# Substitutions in an antibody Fv modelled against an HTH domain-containing protein

The target was an HTH domain-containing protein from Eubacteriales.

Target sequence: MIITEILKHGRENATRADELAAKLETTPRGLRSQIMRARDAGEIILYAPGGYGGYFLPSDDPEIAQKEMSAFYHVQAARCKHGLKAIAPVARKLGIPLGQLDFESEETL

Starting Fv, with heavy (HC) and light (LC) chains each numbered sequentially: VH: QITLKESGPTLVKPTQTLTLTCTVSGFSLASSWIIWIRQPPGKALEWLGVIFPDGSTNYNAAFMSRLTITKDNSKNQVVLTMNNMDPVDTATYYCARLDRRENFFAYWGQGTLVTVSS VL: DIQMTQSPSSLSASVGDRVTITCKASQDVVNVLAWYQQKPGKAPKLLIYDAFWRETGVPDRFSGSGYGTDFTFTISSLQPEDIATYFCQQSYEEPATFGQGTKLEIK

Structure prediction before any mutation:
Amino acid sequence: MIITEILKHGRENATRADELAAKLETTPRGLRSQIMRARDAGEIILYAPGGYGGYFLPSDDPEIAQKEMSAFYHVQAARCKHGLKAIAPVARKLGIPLGQLDFESEETL
Amino acid sequence: QITLKESGPTLVKPTQTLTLTCTVSGFSLASSWIIWIRQPPGKALEWLGVIFPDGSTNYNAAFMSRLTITKDNSKNQVVLTMNNMDPVDTATYYCARLDRRENFFAYWGQGTLVTVSS
Amino acid sequence: DIQMTQSPSSLSASVGDRVTITCKASQDVVNVLAWYQQKPGKAPKLLIYDAFWRETGVPDRFSGSGYGTDFTFTISSLQPEDIATYFCQQSYEEPATFGQGTKLEIK
Repeated sequence: MIITEILKHGRENATRADELAAKLETTPRGLRSQIMRARDAGEIILYAPGGYGGYFLPSDDPEIAQKEMSAFYHVQAARCKHGLKAIAPVARKLGIPLGQLDFESEETL
Repeated sequence: QITLKESGPTLVKPTQTLTLTCTVSGFSLASSWIIWIRQPPGKALEWLGVIFPDGSTNYNAAFMSRLTITKDNSKNQVVLTMNNMDPVDTATYYCARLDRRENFFAYWGQGTLVTVSS
Repeated sequence: DIQMTQSPSSLSASVGDRVTITCKASQDVVNVLAWYQQKPGKAPKLLIYDAFWRETGVPDRFSGSGYGTDFTFTISSLQPEDIATYFCQQSYEEPATFGQGTKLEIK
């Protein structure tokens, strides 16, 4: 896969989105699509937000990699929690119990 | 052991140019991001600018007309130059190293107070 | 520039108390927020990065939470050595910007 050949290991080696898009000769939208396809194929592509961040592969050091993956997971979980809070008033008006959303059962939806 | 230390004059007259030197040890400047930050007495910290590993810079727009950051990797020195000093520029000046694993400033110099007055 | 608004500006508490400080960003900074401790005459000390993670050597009583624009810093059981000014910082975009700080005193 082309994108994983360009990305480096470790958060300290993160490649900014604009630099990565330029290296892949694509647009910002095209970059997001390539990232999504790589993640769908099972690649672990991490992201550190902010001006000093970017995309990276987990560190070669297993202990550092665990921390990097945990940090990424925490951010994504927080984003999901905030998204659910935004729909809660609407779900109540519609009579939809939020506890029935199943995020892990993609085959049944 | 990672250290940074600011040095330079502690008293500057209005309109004069301030030159501060950050001397580093325990790491390579050639692979590091060094930031200058100041703190006016009793006020919030202000980010002034960064010098990248390759020697390129980015400055806070509020200061960019009179601010220059340079470095000499072989001397382990980063130099801040600020033109046309004014009494409102009285502050403690810090250099700090960005830790890209955390993307924040884990390592700071002790700071040097610069007073601008006649 | 992203403004960081911190509250309260000062706080007086007893040893053993739970202390909470909040920080609000004028724009979404995701989790790119740090908390620092600064004692008089000293450089700031990084306590919390990415809104949540404790820096190496920072005691468990210090914690952070939040996402987006609203962030919280907590000292679960105040100790005498925790007398300092605490402030937040975003690094989501340059220039990095800092809260004005919360001066913490022991009653």

All structures and binding effects described here were computed, and none was measured.

## 1. LC valine 32 to leucine

LC Val32, in CDR-L1, rested against target Pro49. With leucine in its place, predicted binding went down, and the starting Fv remained the working design. The variant could not be placed reliably on the target, possibly because the space beside Pro49 was too tight for a longer side chain.

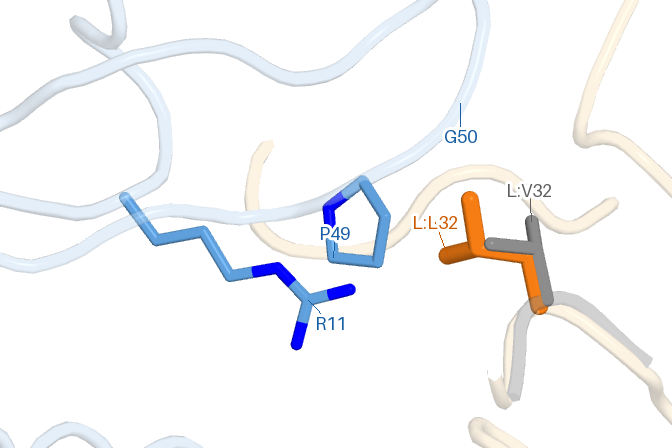
LC valine 32 (gray) to leucine (orange), overlaid on the earlier pose, with target Arg11, Pro49 and Gly50 (blue). These views use one predicted model apiece and draw its polar contacts as dashes; the text counts only contacts that most of the models share.

## 2. LC valine 30 to serine

LC Val30 also lay against target Pro49. For the serine variant, predicted affinity stayed about level, and valine was retained. Serine preserved the contact, suggesting that a small polar residue sufficed. Elsewhere, LC Tyr67 reached target Val75, while the HC Arg101 salt bridge to target Glu12 and the LC Tyr49 hydrogen bond to target Lys67 were lost.

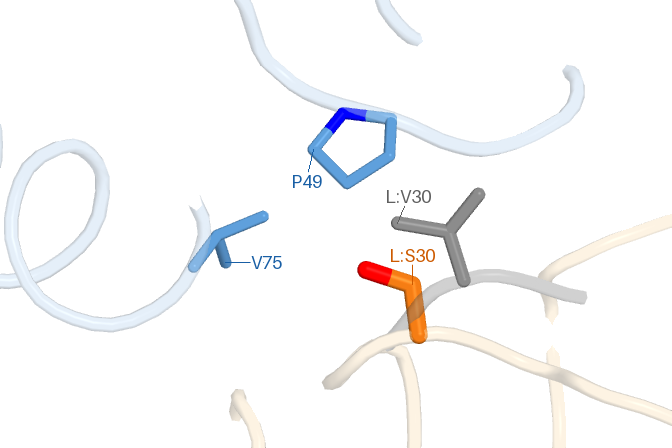
LC valine 30 to serine, with target Pro49 and Val75.

## 3. HC glutamate 102 to glutamine

HC Glu102, in CDR-H3, only grazed target Arg11. The glutamine variant was predicted to bind better and became the working design. Its backbone formed a hydrogen bond to Arg11. Because the two side chains are similar in size, the benefit probably came from removing a negative charge, perhaps one poorly suited to the neighborhood of target Glu12.

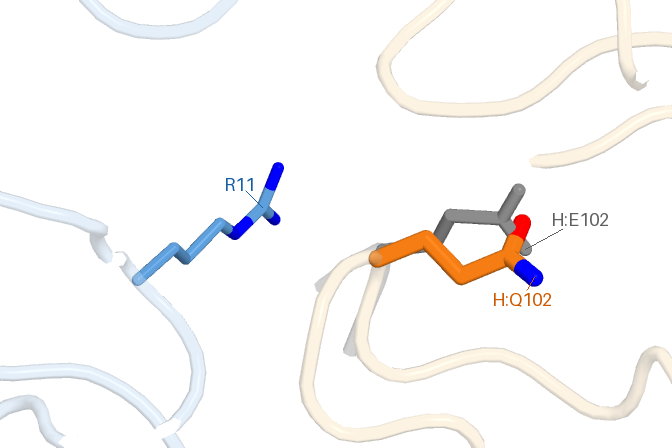
HC glutamate 102 to glutamine, with target Arg11.

## 4. LC asparagine 31 to leucine

LC Asn31 sat against Val75 on a target helix. The leucine variant was predicted to bind far less tightly than the working design and was discarded. No dependable pose emerged. Although leucine might seem a natural partner for valine, the flat, polar amide may have fitted this site better or supported the shape of CDR-L1.

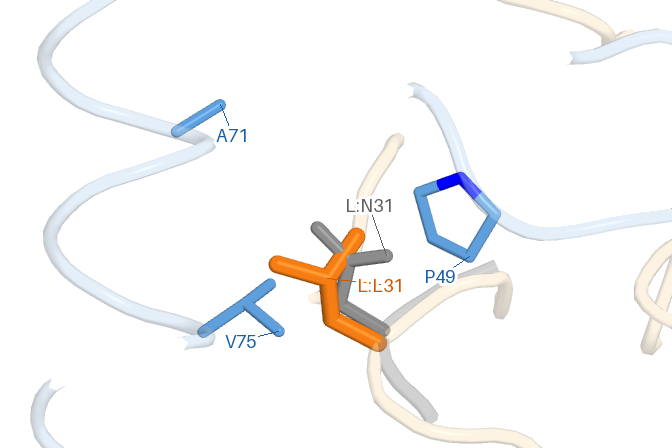
LC asparagine 31 to leucine, with target Pro49, Ala71 and Val75.

## 5. HC tryptophan 33 to phenylalanine

HC Trp33, in CDR-H1, made marginal contact with target Tyr52. Phenylalanine amounted to a neutral change in predicted binding and was not adopted. The smaller ring packed against Tyr52, but this closer contact apparently added little around a tyrosine that several binder residues already held.

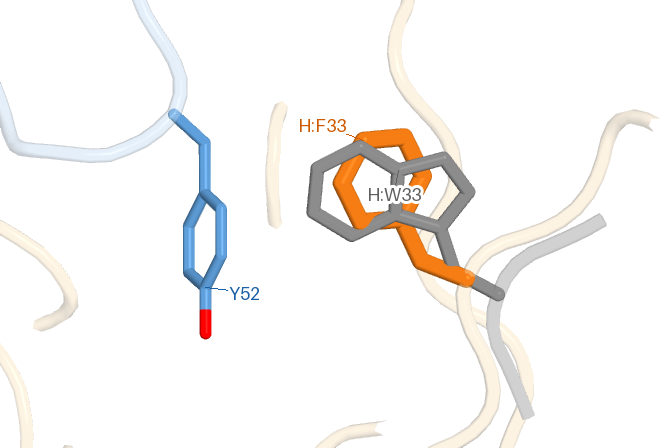
HC tryptophan 33 to phenylalanine, with target Tyr52.

## 6. HC arginine 100 to leucine

HC Arg100, in CDR-H3, lay along target Glu12 and hydrogen-bonded to its backbone. The result for leucine was much poorer predicted binding, so arginine stayed. The model gave no reliable complex, plausibly because a hydrocarbon side chain offered neither hydrogen bonds nor a positive charge beside the acidic Glu12.

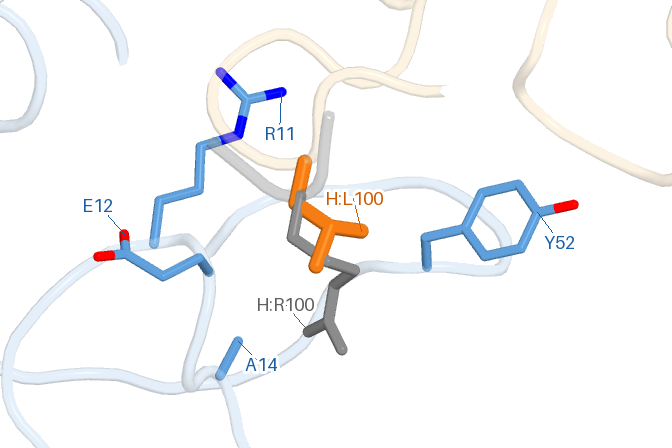
HC arginine 100 to leucine, with target Arg11, Glu12, Ala14 and Tyr52.

## 7. HC asparagine 103 to leucine

HC Asn103, in CDR-H3, packed against target Tyr52 and hydrogen-bonded to its backbone. With leucine, computed binding went down, and the substitution was dropped. Leucine kept the packing but lost the hydrogen bond, the likely cost. LC Glu94 also stopped packing against Tyr52, while LC Trp53 gained contact with target Ala71.

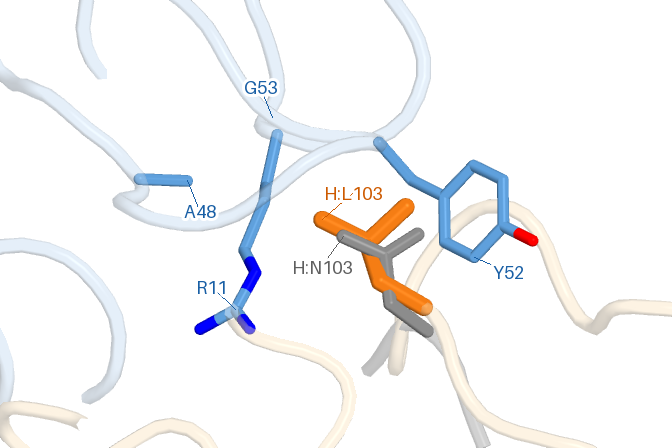
HC asparagine 103 to leucine, with target Arg11, Ala48, Tyr52 and Gly53.

## 8. HC arginine 101 to proline

HC Arg101 contacted target Glu12, and its backbone hydrogen-bonded to target Arg11. For the proline variant, predicted affinity fell sharply, and arginine was kept. The bound arrangement was uncertain. Proline removes the positive charge and the backbone NH while constraining the loop, any of which could have contributed.

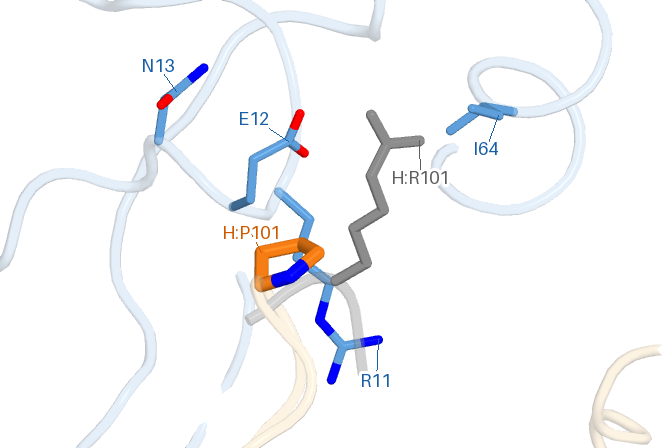
HC arginine 101 to proline, overlaid on the earlier pose, with target Arg11, Glu12, Asn13 and Ile64.

## 9. LC asparagine 31 to arginine

LC Asn31, in contact with target Val75, was next replaced by arginine. Relative to the working design, predicted binding was worse, and asparagine remained. Arginine only brushed target His74 and Val75. Nearby, LC Val30 lost target Pro49, packing against target Gly50 passed from LC Tyr92 to LC Val32, and LC Ser91 gained a backbone hydrogen bond with target Gly51. Together with step 4, this suggested a preference for a compact polar residue.

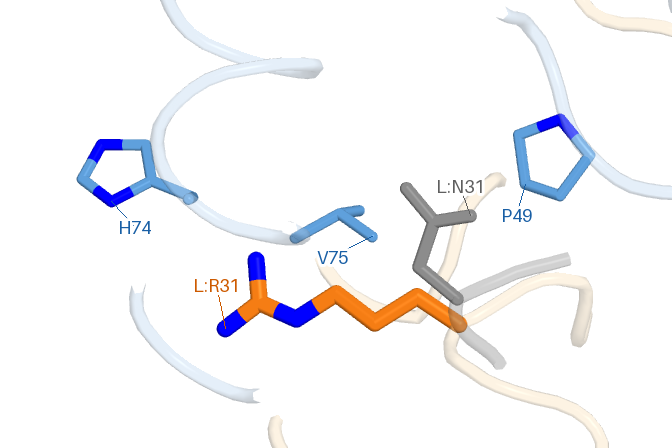
LC asparagine 31 to arginine, with target Pro49, His74 and Val75.

## 10. HC asparagine 103 to aspartate

HC Asn103 held target Tyr52 through packing and a hydrogen bond to its backbone. The aspartate variant was modelled as binding less tightly and was set aside. It kept the packing and formed a salt bridge with target Arg11, but lost the hydrogen bond. The new charge pair apparently could not replace the amide as a hydrogen-bond donor.

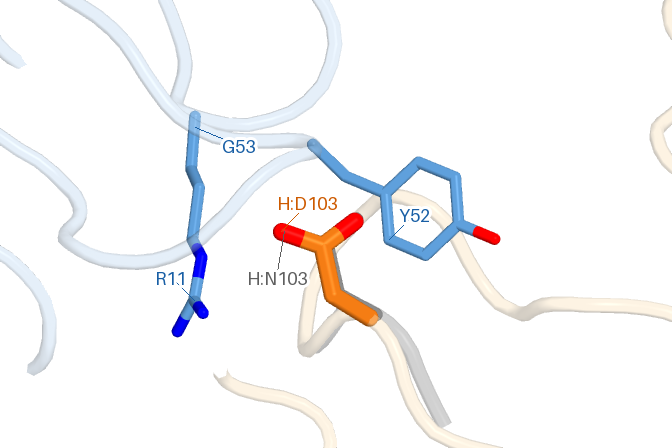
HC asparagine 103 to aspartate, with target Arg11, Tyr52 and Gly53.

## 11. LC serine 91 to tryptophan

LC Ser91, in CDR-L3, scarcely reached target Tyr52. Tryptophan was predicted to be a neutral change and was not carried forward. Both the indole and HC Phe52 now packed against Tyr52, whereas HC Leu98 no longer did, so the bulky ring may simply have traded contacts.

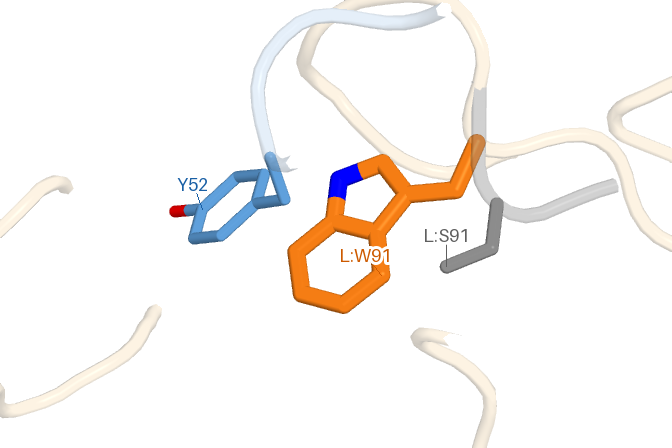
LC serine 91 to tryptophan, with target Tyr52.

## 12. HC arginine 100 to alanine

HC Arg100, which packed against target Glu12 and bonded to its backbone, was shortened to alanine. The outcome was far poorer computed binding, and the variant was rejected. No trustworthy pose was obtained. Since a small residue fared badly too, the loss with leucine probably reflected missing arginine interactions more than crowding.

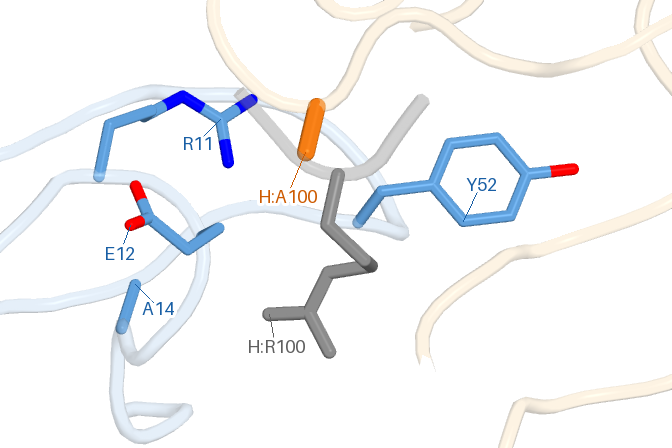
HC arginine 100 to alanine, with target Arg11, Glu12, Ala14 and Tyr52.

## 13. LC serine 91 to asparagine

LC Ser91, at the fringe of target Tyr52, was changed to asparagine. Predicted binding went up, and LC Asn91 joined HC Gln102 in the working design. Like tryptophan, asparagine packed against Tyr52, but it left the HC Leu98 contact intact. A modest increase in size seemed to fill the gap without disturbing its neighbors.

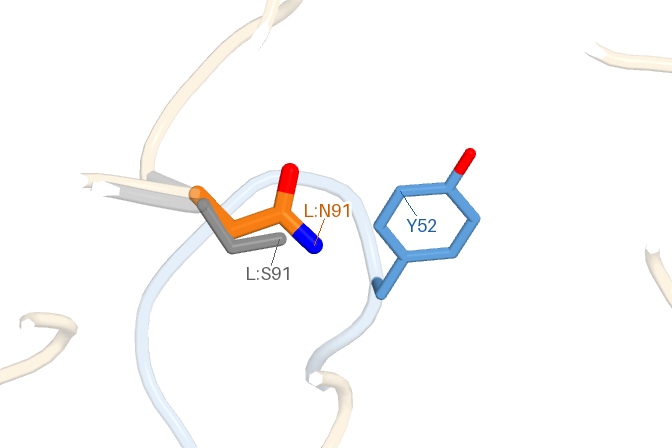
LC serine 91 to asparagine, with target Tyr52.

## 14. HC arginine 101 to asparagine

In the updated working design, HC Arg101 packed against target Glu12 and formed a salt bridge with it. For the asparagine variant, expected affinity fell steeply, and arginine was retained. The complex could not be modelled with confidence. Asparagine lacks proline's backbone constraints, so their shared loss pointed to arginine's reach and charge.

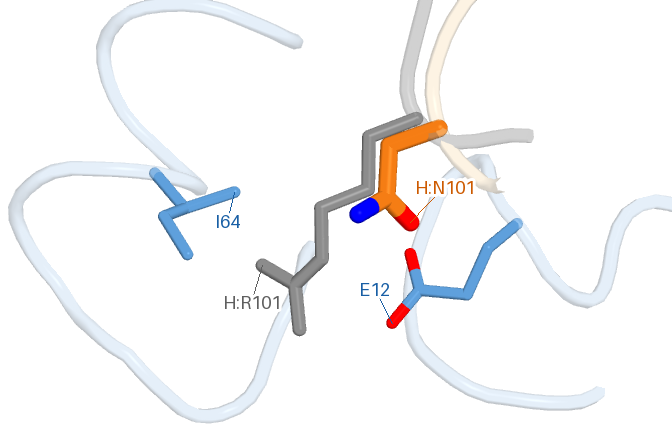
HC arginine 101 to asparagine, overlaid on the earlier pose, with target Glu12 and Ile64.

## 15. HC arginine 100 to glycine

HC Arg100 now lay against target Glu12 and hydrogen-bonded to the backbone of target Tyr52. Compared with the working design, the glycine variant was predicted to bind far worse and was discarded. Its position on the target was unresolved. Removing the side chain presumably broke a link between two target loops and may also have loosened CDR-H3.

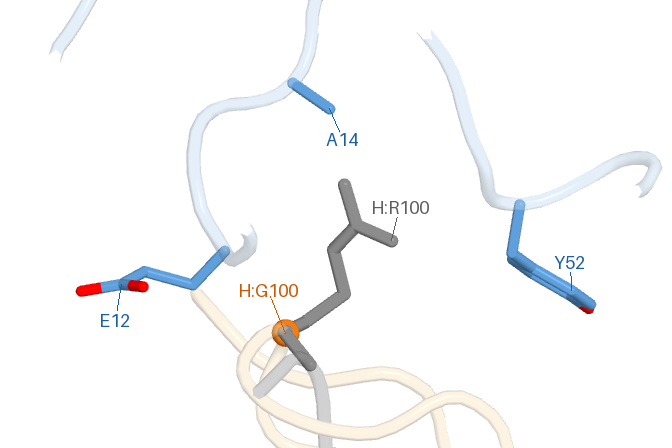
HC arginine 100 to glycine, overlaid on the earlier pose, with target Glu12, Ala14 and Tyr52.

## 16. HC asparagine 103 to arginine

HC Asn103 still packed against target Tyr52 and bonded to its backbone. The arginine variant was predicted to bind about as tightly as the working design, which was left unchanged. Arginine kept the packing and hydrogen-bonded to the backbone of target Pro49, although it approached the like charge of target Arg11. HC Arg100 and Gln102 lost their hydrogen bonds to the target, while HC Arg101 reached target Ile64 and LC Tyr92 reached Pro49. Unlike leucine and aspartate, arginine could still donate a side-chain hydrogen bond to this loop, which may explain why it was tolerated.

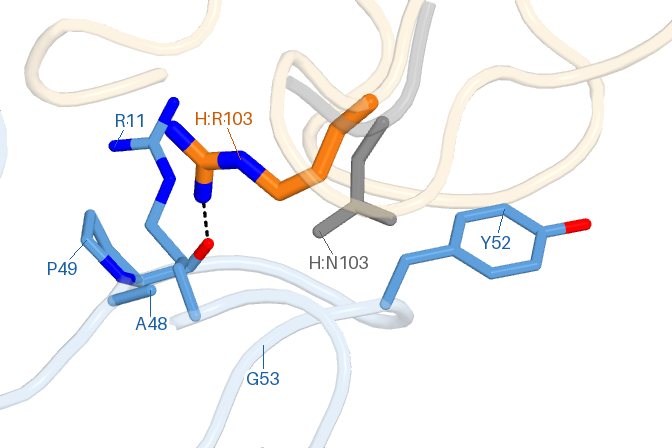
HC asparagine 103 to arginine, with target Arg11, Ala48, Pro49, Tyr52 and Gly53.

## 17. LC tryptophan 53 to leucine

LC Trp53, in CDR-L2, rested on Lys67 and Ser70 of the target helix. Leucine gave a large improvement in predicted binding and entered the working design. It kept the Lys67 contact, while LC Phe52 gained packing against target Ser70 and Ala71, and LC Asp50 against Ala71. The smaller side chain probably let the neighboring residues settle closer to the helix.

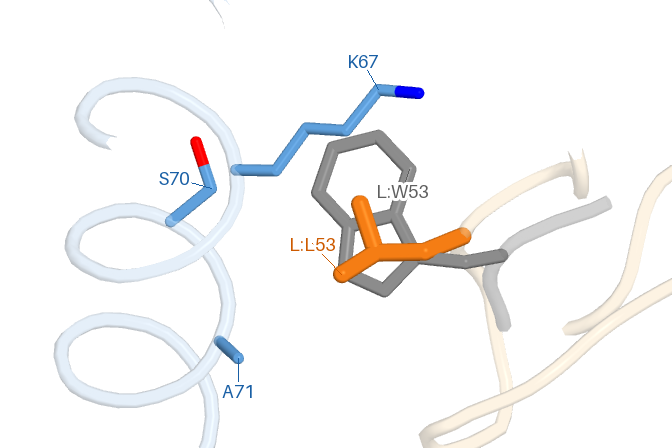
LC tryptophan 53 to leucine, with target Lys67, Ser70 and Ala71.

## 18. HC glutamine 102 to methionine

HC Gln102 hydrogen-bonded to target Arg11 through its own backbone. Methionine left predicted binding essentially unaffected, so glutamine stayed. The backbone bond persisted, although LC Asn91 lost its packing against target Tyr52. Read with step 3, this suggested that the absence of negative charge mattered more than the amide.

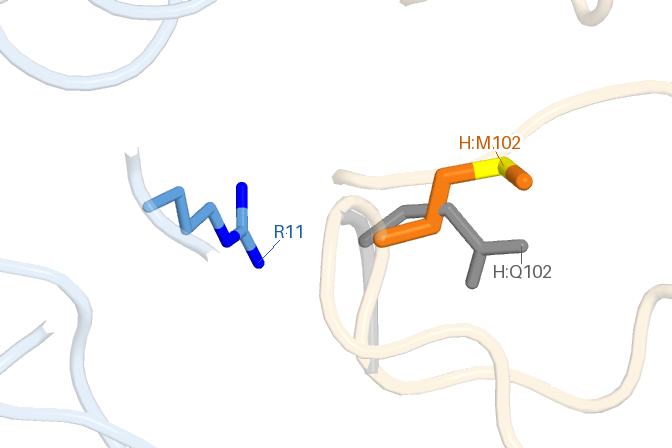
HC glutamine 102 to methionine, with target Arg11.

## The final design and what the predictions favored

The best design combined HC glutamate 102 to glutamine, LC serine 91 to asparagine and LC tryptophan 53 to leucine. It was predicted to bind far better than the starting Fv, with a confidently modelled interface.

Final sequence: VH: QITLKESGPTLVKPTQTLTLTCTVSGFSLASSWIIWIRQPPGKALEWLGVIFPDGSTNYNAAFMSRLTITKDNSKNQVVLTMNNMDPVDTATYYCARLDRRQNFFAYWGQGTLVTVSS VL: DIQMTQSPSSLSASVGDRVTITCKASQDVVNVLAWYQQKPGKAPKLLIYDAFLRETGVPDRFSGSGYGTDFTFTISSLQPEDIATYFCQQNYEEPATFGQGTKLEIK

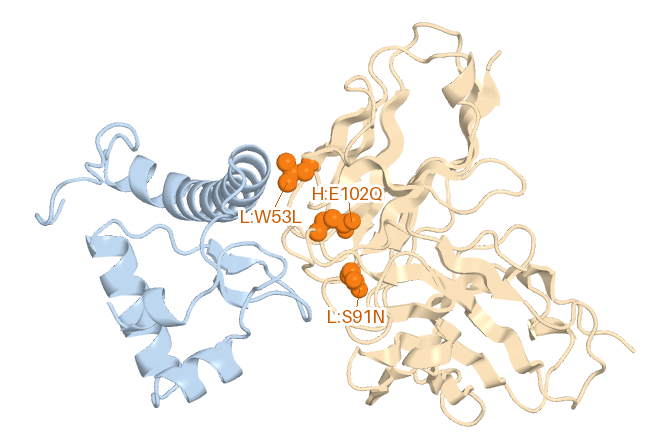
The final complex, with the target in pale blue, the binder in pale orange and the substituted side chains as orange spheres.

At target Arg11 and Glu12, the predictions favored long, positive arginines at HC 100 and 101, where every replacement tried was very costly. An uncharged residue suited HC 102, and LC Asp50 supplied a salt bridge to Arg11.

Along the target loop from Pro49 to Tyr52, they favored a hydrogen-bond donor at HC 103, a medium-sized asparagine at LC 91 and a compact valine at LC 32. HC Leu98, LC Tyr92 and LC Glu94 also held this loop but were not varied, while HC 33 accepted phenylalanine and LC 30 accepted serine.

Against the target helix, they favored asparagine at LC 31 and leucine over tryptophan at LC 53, with LC Phe52 and Tyr67 providing aromatic packing. Overall, the predictions argued against removing either CDR-H3 arginine, giving up the donor at HC 103 or enlarging LC 31 or 32.